User: The target is a chorismate mutase domain-containing protein from Mycobacteriales.

Target sequence: MRQEIDRLDAAILEAVKRRTEVSKLIGKARMASGGTRLVHSREMKVIERYSELGPEGKDLAMLLLRLGRGRLGH

Starting minibinder: SEFEKKLKKYEKQYKAAVAAGLETEKQLKAALKPLWKQFDLIADEQKKILRAMDKASKKEKKELKKSFYELSQLQDDVNDEMTILEEKLAKVQQ

Backbone model:
Amino acid sequence: MRQEIDRLDAAILEAVKRRTEVSKLIGKARMASGGTRLVHSREMKVIERYSELGPEGKDLAMLLLRLGRGRLGH
Amino acid sequence: SEFEKKLKKYEKQYKAAVAAGLETEKQLKAALKPLWKQFDLIADEQKKILRAMDKASKKEKKELKKSFYELSQLQDDVNDEMTILEEKLAKVQQ
Repeated sequence: MRQEIDRLDAAILEAVKRRTEVSKLIGKARMASGGTRLVHSREMKVIERYSELGPEGKDLAMLLLRLGRGRLGH
Repeated sequence: SEFEKKLKKYEKQYKAAVAAGLETEKQLKAALKPLWKQFDLIADEQKKILRAMDKASKKEKKELKKSFYELSQLQDDVNDEMTILEEKLAKVQQ
């Protein structure tokens, strides 16, 4: 049980890192194309998906969206 | 509102930092700080909207979603400026 949790934590961290990287690349591509406005309805779909985990799931989704926007954690 | 007052405060701080210059590491960091605060303030306001949506009617949810999307756009604008300054900062640090 402990070894499985450690493996899952490592996998979650890696997925979050990759998601953050992809989100930042999408943002850079938008800036390079002249600042085309994004359609933000996708963000609500992410939040709704995570609401399966309850109220804490929505908080998690918000943190993931914040990381993807490039807040560096200073 | 309290959100709008704080947002205007940070916008004023940002403009003052930009007027002081954007050439040195110290100057770039001084301009980035109010942008980081705006970013976090917008995120916190969006969390309040999500909590309000849990208790809202269908009509109220529609208006709350609209406000949420407007804040997402505002945060993108702040983040675009942060990205520009952070790239400048990285070059100065080399």

Model: Every structure and binding effect discussed here is predicted by computation, not measured.

User: With the starting binder as the baseline, what does A43G do?

Model: Ala43, on the binder's second helix, only grazes the target's Met62. Predicted binding is about the same with glycine, so the baseline stays. Gly43 brushes target Met62 and Arg66, and the lost methyl group seems to contribute little.

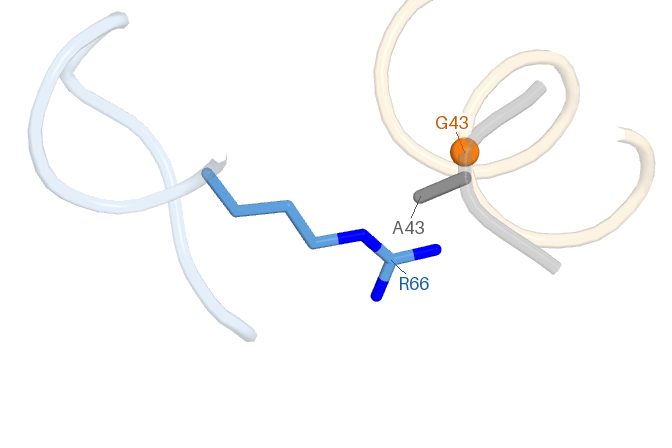
A43G beside target Arg66, with the old side chain gray, the new one orange and target residues blue. Here and below, any dashes link polar atoms that lie close in one sampled model; some don't hold up in repeat predictions, and the text doesn't count them.

User: What about D76W, on the third helix?

Model: Asp76 hydrogen-bonds to target His40 and forms a salt bridge with target Arg69. Tryptophan weakens predicted binding. The mutant has no reliable pose, but a bulky neutral ring probably cannot replace a small carboxylate between those polar partners.

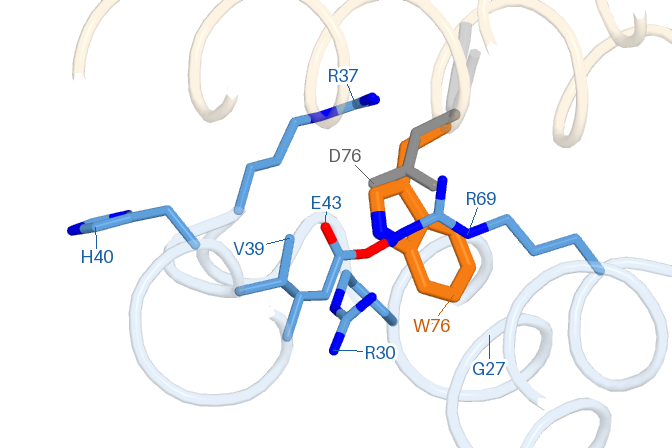
D76W among target Gly27, Arg30, Arg37, Val39, His40, Glu43 and Arg69.

User: And E87R, farther along that helix?

Model: Glu87 makes only glancing contact with target Lys28. Predicted binding is weaker, and the binder's placement becomes uncertain. Reversing the charge near a lysine may turn a mild attraction into repulsion.

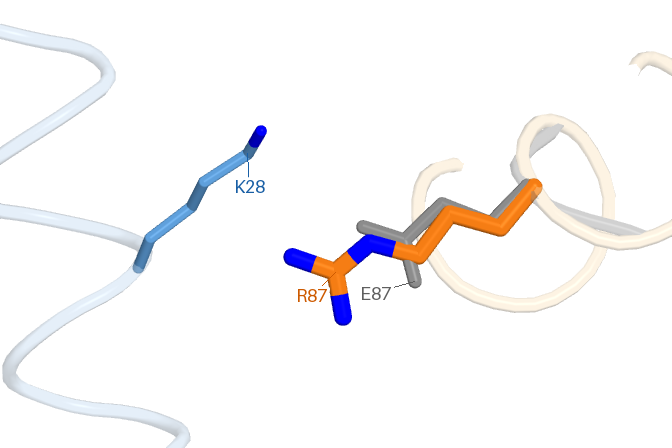
E87R laid onto the baseline's pose, near target Lys28.

User: How does F39V fare?

Model: Phe39, on the second helix, rests against target Arg66, Arg69 and Arg71. Predicted binding hardly changes, and phenylalanine stays. Val39 reaches only Arg71. The binder also loses Asp40's salt bridge to Arg71 and the hydrogen bonds from Gln75 and Asn79 to Arg69, but its Thr83 and Glu86 gain polar contacts with Arg71, which may compensate.

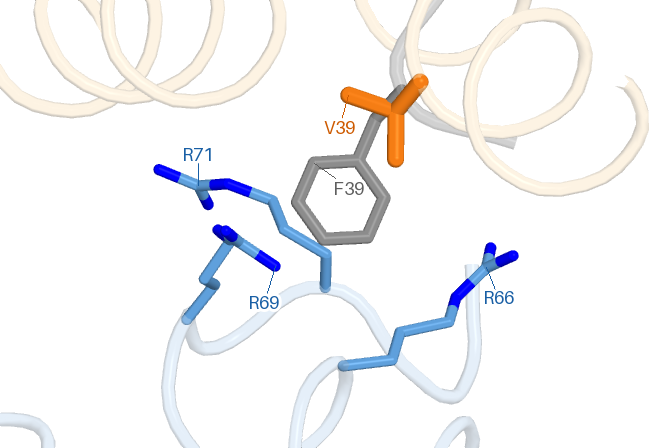
F39V with target Arg66, Arg69 and Arg71.

User: What happens with D80W?

Model: Asp80, on the third helix, pairs with the charge of target Arg30 and lies against target Met31. The mutant is predicted to bind more weakly, with no dependable pose. Either the lost salt bridge or the added bulk could be responsible.

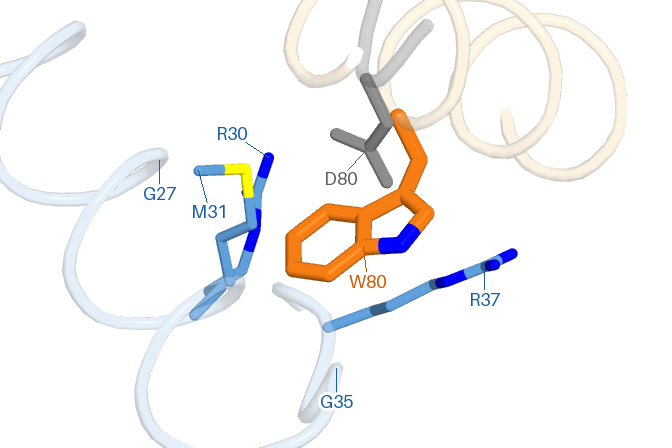
D80W among target Gly27, Arg30, Met31, Gly35 and Arg37.

User: And the combination D40P+A43F+D76L?

Model: On the second helix, Asp40 forms a salt bridge with target Arg71 and Ala43 grazes target Met62; on the third, Asp76 holds target His40 and Arg69. Predicted binding is weaker, and the new contacts are uncertain. Proline may disturb the helix, and the acids are gone from both salt bridges, but no single mutation can be blamed.

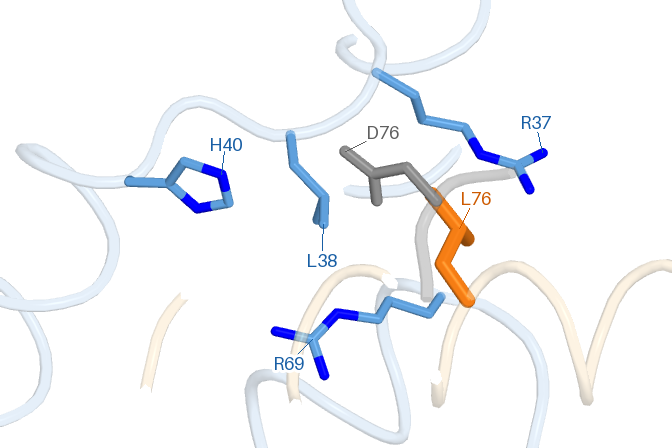
D76L with target Arg37, Leu38, His40 and Arg69.

User: What does D80L give?

Model: This again replaces the aspartate touching target Arg30 and Met31. Predicted binding comes out weaker, without a trustworthy pose. Leucine could in principle suit a methionine neighbor, so its sharing tryptophan's outcome suggests that the missing negative charge is the common problem.

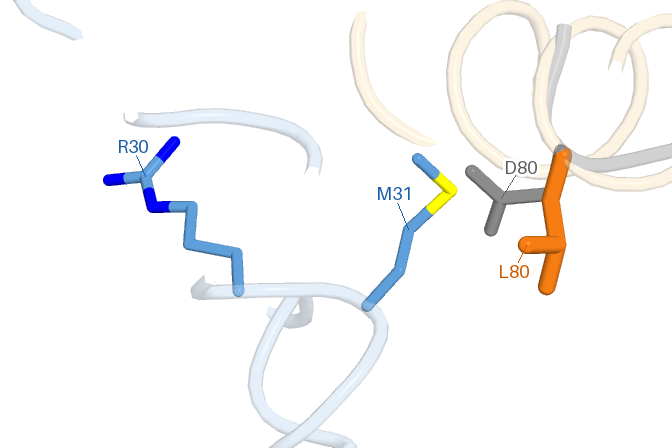
D80L beside target Arg30 and Met31.

User: How about S72L?

Model: Ser72, on the third helix, sits against target His40 and hydrogen-bonds to target Glu43. This mutant has weaker predicted binding and cannot be placed reliably. Leucine has no hydroxyl for that bond, and presumably nothing in this mutant makes up for the change.

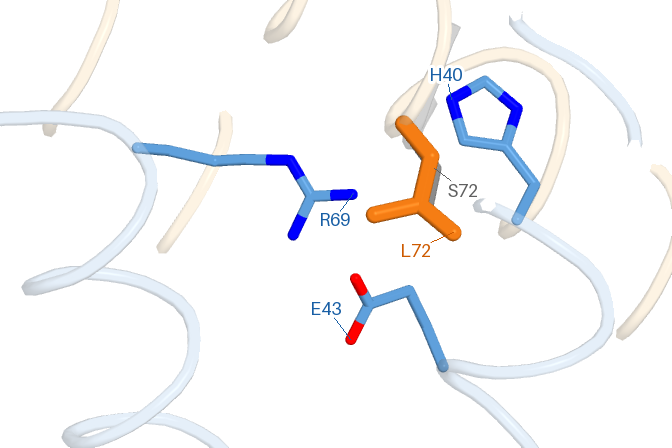
S72L with target His40, Glu43 and Arg69.

User: What is the effect of Q13E?

Model: Gln13 lies on the first helix and has no lasting contact with the target. Predicted binding is essentially unchanged, as is the baseline. Glu13 finds no steady partner either, probably because it is too far from the interface.

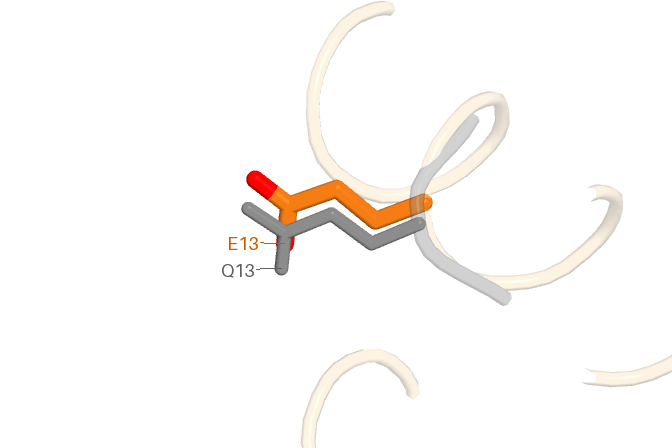
Q13E, with no target residue near enough to draw.

User: And Q75W?

Model: Gln75, on the third helix, lies against target Arg69 and hydrogen-bonds to it. The mutant is about level with the baseline in predicted binding and does not replace it. Trp75 packs against target Arg66 and Arg69, so broader packing may roughly repay the lost hydrogen bond.

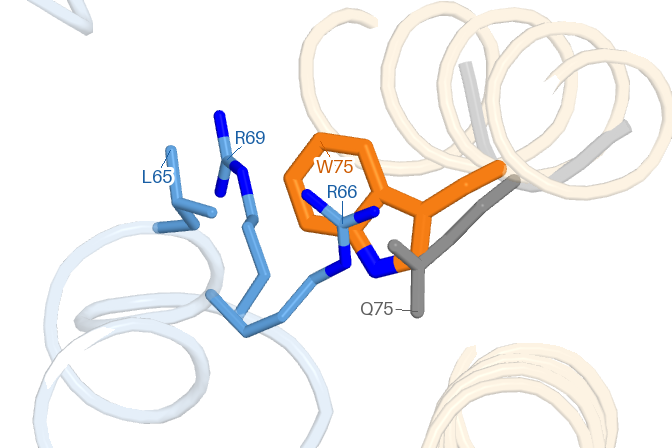
Q75W beside target Leu65, Arg66 and Arg69.

User: What does K47F do?

Model: Lys47, on the second helix, just reaches target Asp59 and Met62. Predicted binding stays much the same, so lysine remains. Phe47 settles against target Asp59, Met62 and Leu63, while binder Leu50 loses contact with target Met44. The gain and loss may cancel.

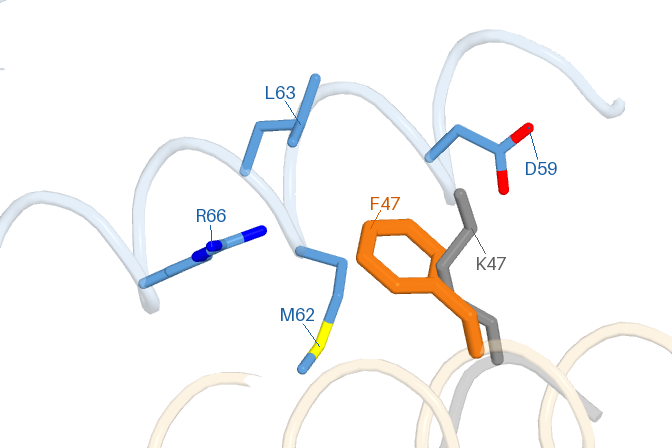
K47F with target Asp59, Met62, Leu63 and Arg66.

User: How does D40E+D76Y+M82Y compare?

Model: Asp40 pairs with target Arg71, Asp76 engages target His40 and Arg69, and Met82, on the third helix, skims Arg71. Together the mutations weaken predicted binding and leave the pose unresolved. Their effects cannot be separated, though every mutant so far lacking Asp76 fares worse, which fits a need for that carboxylate.

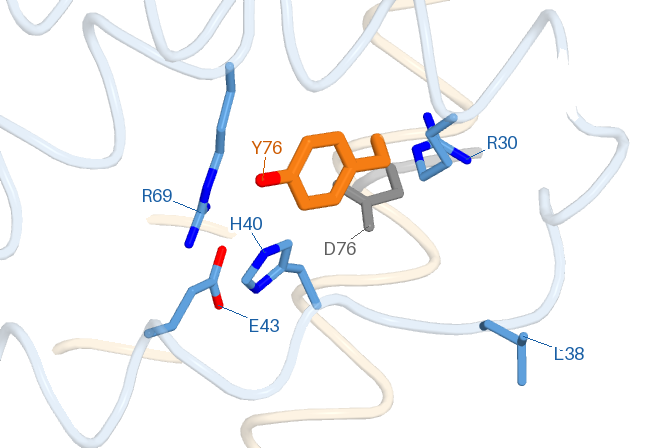
D76Y among target Arg30, Leu38, His40, Glu43 and Arg69.

User: What about W36E?

Model: Trp36, on the second helix, leans on Arg71 and His74 in a target loop. Predicted binding is stronger, and this mutant becomes the baseline. Glu36 keeps only the His74 contact, while binder Asn79 now packs against Arg71 and hydrogen-bonds to it. The binder gives up Asp40's salt bridge to Arg71 and the packing of Gln46 and Phe68 against target Met62. Removing the large ring may let Arg71 settle against the third helix, and an acid may suit this arginine-rich area, although Glu36 forms no salt bridge itself.

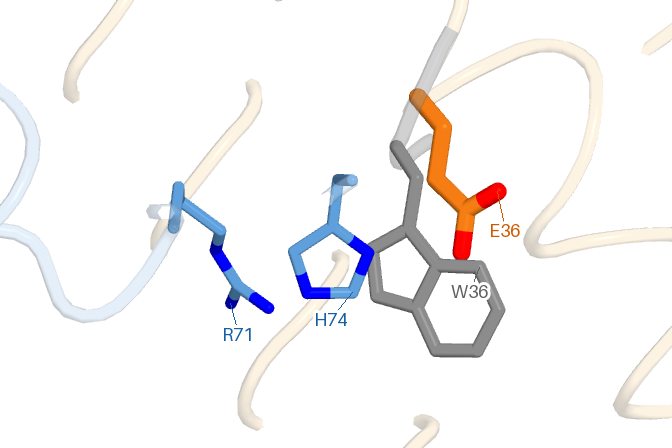
W36E beside target Arg71 and His74.

User: On that baseline, what does Q46M do?

Model: Gln46, on the second helix, now only brushes target Met62. With methionine, predicted binding is weaker. Met46 touches Met62 just as lightly. Elsewhere, binder Thr83 gains packing against target Met31, but binder Ser72 loses its packing and Asp76 its hydrogen bond with target His40. Those distant losses may matter; the local contacts do not explain the result.

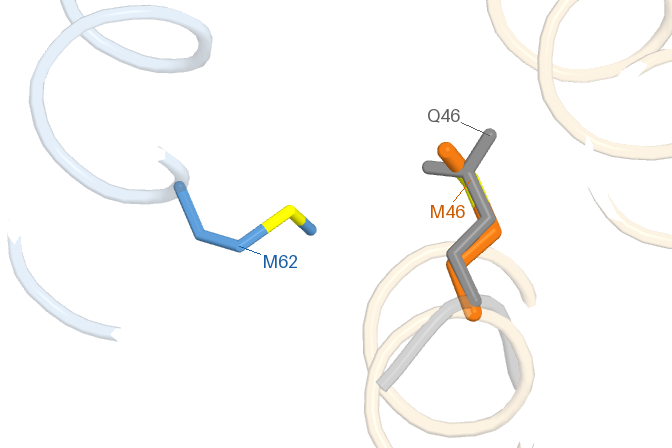
Q46M near target Met62.

User: And A43Y?

Model: Ala43 has only faint contact with target Met62 and Arg66. Tyrosine strengthens predicted binding, so A43Y joins W36E in the baseline. The ring packs against both residues, and binder Lys47 and Phe68 also close onto Met62. Tyrosine probably fills space that alanine and glycine leave open, offering a broad face to the methionine and arginine side chains.

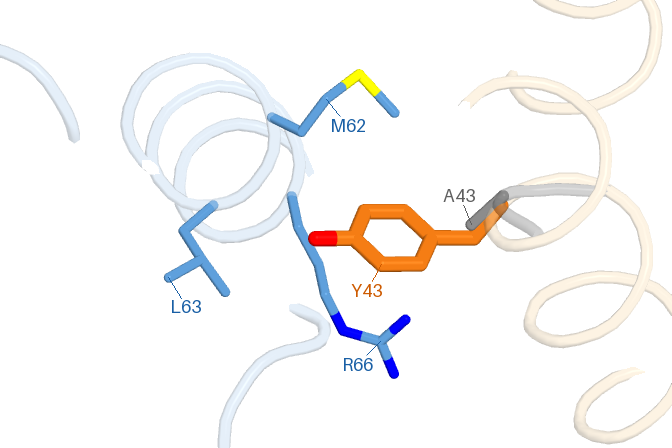
A43Y with target Met62, Leu63 and Arg66.

User: What happens with K12E?

Model: Lys12, on the first helix, has no regular partner on the target. There is no appreciable change in predicted binding, and the mutation is not kept. Glu12 also stays clear of the target, which likely explains why its charge matters little.

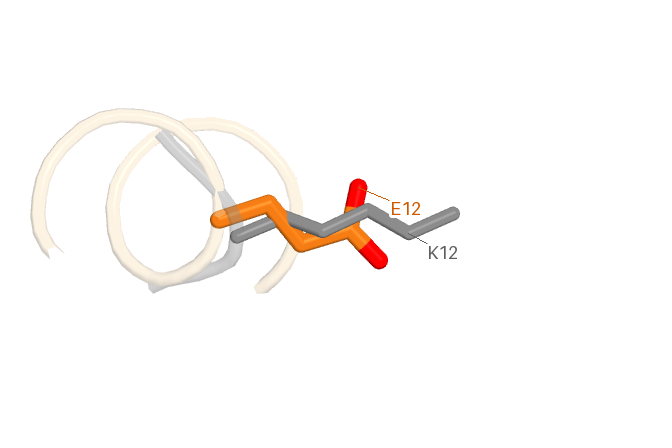
K12E, with no target residue close enough to show.

User: How does S72L+Q75W+M82I fare?

Model: All three sit on the third helix. Ser72 touches target His40 and hydrogen-bonds to target Glu43, Gln75 rests on target Arg69, and Met82 on target Arg71. Predicted binding is stronger, and all three mutations enter the baseline.

Leu72 keeps the His40 contact without the Glu43 bond, Trp75 spreads across target Met62, Leu65, Arg66 and Arg69, and Ile82 stays on Arg71. Binder Gln46 regains Met62, and binder Gln73 moves its hydrogen bond from His40 to target Thr36 while packing against His40. Binder Leu50 and Met53 release target Met44.

On the starting design, S72L alone weakens predicted binding and Q75W alone is neutral, so context seems to matter. Tryptophan's wider reach, on the patch that Tyr43 now touches, may help, but no one mutation can take the credit.

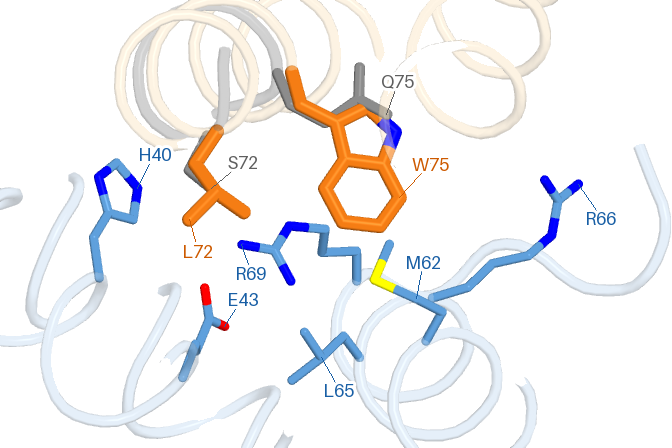
Q75W and S72L with target His40, Glu43, Met62, Leu65, Arg66 and Arg69.

User: What about L72V+Q73F+I82Y?

Model: Leu72 and Gln73 lie against target His40, Gln73 also hydrogen-bonds to target Thr36, and Ile82 contacts target Arg71. Predicted binding is much weaker. Val72 and Phe73 still meet His40, and Phe73 adds target Arg37, but the Thr36 bond is gone and Tyr82 merely grazes target His74. Binder Phe39 leaves target Arg66 and Arg69, and binder Gln46 trades target Met62 for a hydrogen bond to Arg69. Binder Leu50 and Met53 recover target Met44, apparently too little to offset the rearrangement. This mutant alone cannot show which mutation is responsible.

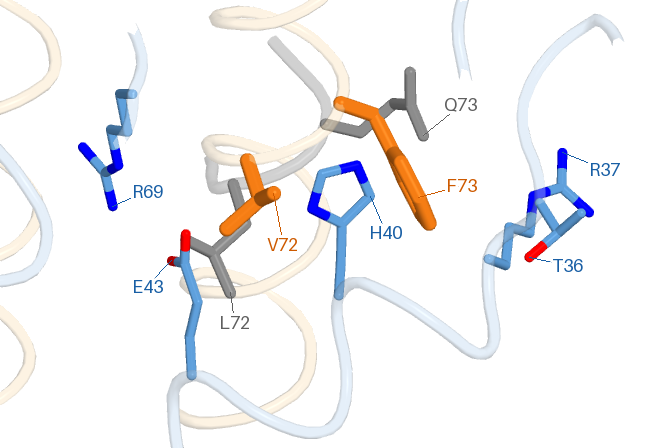
Q73F and L72V with target Thr36, Arg37, His40, Glu43 and Arg69.

User: And I82Y by itself?

Model: Here only the isoleucine resting on target Arg71 changes. Predicted binding is far weaker, so Ile82 stays. Tyr82 still contacts Arg71, and binder Leu72 gains target Glu43. However, binder Phe39 again loses target Arg66 and Arg69, and binder Gln46 again switches from target Met62 to Arg69. Tyrosine alone thus suffices for a large predicted loss, perhaps because its ring, unlike methionine or isoleucine, unsettles the fit around the target's loop.

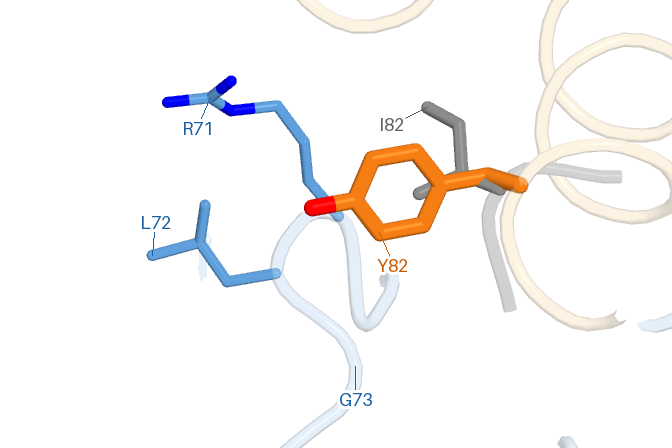
I82Y beside target Arg71, Leu72 and Gly73.

User: Which design is best overall, and what does this target want from a binder?

Model: The best carries W36E+A43Y+S72L+Q75W+M82I, and its predicted binding is much stronger than the starting design's, with a confidently modelled interface.

Final sequence: SEFEKKLKKYEKQYKAAVAAGLETEKQLKAALKPLEKQFDLIYDEQKKILRAMDKASKKEKKELKKSFYELLQLWDDVNDEITILEEKLAKVQQ

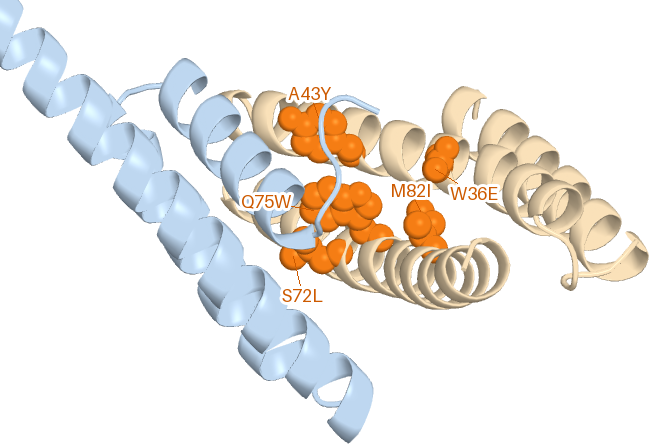
The final complex, with the target pale blue, the binder pale orange and side chains that differ from the start as orange spheres.

The predictions favor an interface carried by the binder's second and third helices; the mutations on the first make little difference. They favor small acids at binder positions 76 and 80, with Asp76 facing target His40 and Arg69, and Asp80 facing target Arg30. Binder Asp40, Asp54, Lys65 and Glu86 add salt bridges to target Arg66, Lys58, Glu48 and Arg71, respectively, though no mutant isolates their value.

Beside these charges, the predictions favor aromatic cover over the target's stretch from Met62 to Arg69. Binder Tyr43 has the clearest support, while Trp75 is favored only as part of a combination with Leu72 and Ile82. Binder Leu50, Phe68 and Tyr69 supply further packing, but are never varied. Near target Arg71, the preference is for glutamate over tryptophan at binder position 36 and a nonaromatic hydrophobic side chain at 82, with binder Asn79 providing hydrogen bonds.

The predictions argue against tyrosine at binder position 82 above all, and against hydrophobic or aromatic replacements for Asp76 or Asp80, arginine at 87, methionine at 46, and Leu72 as a lone change to the starting design.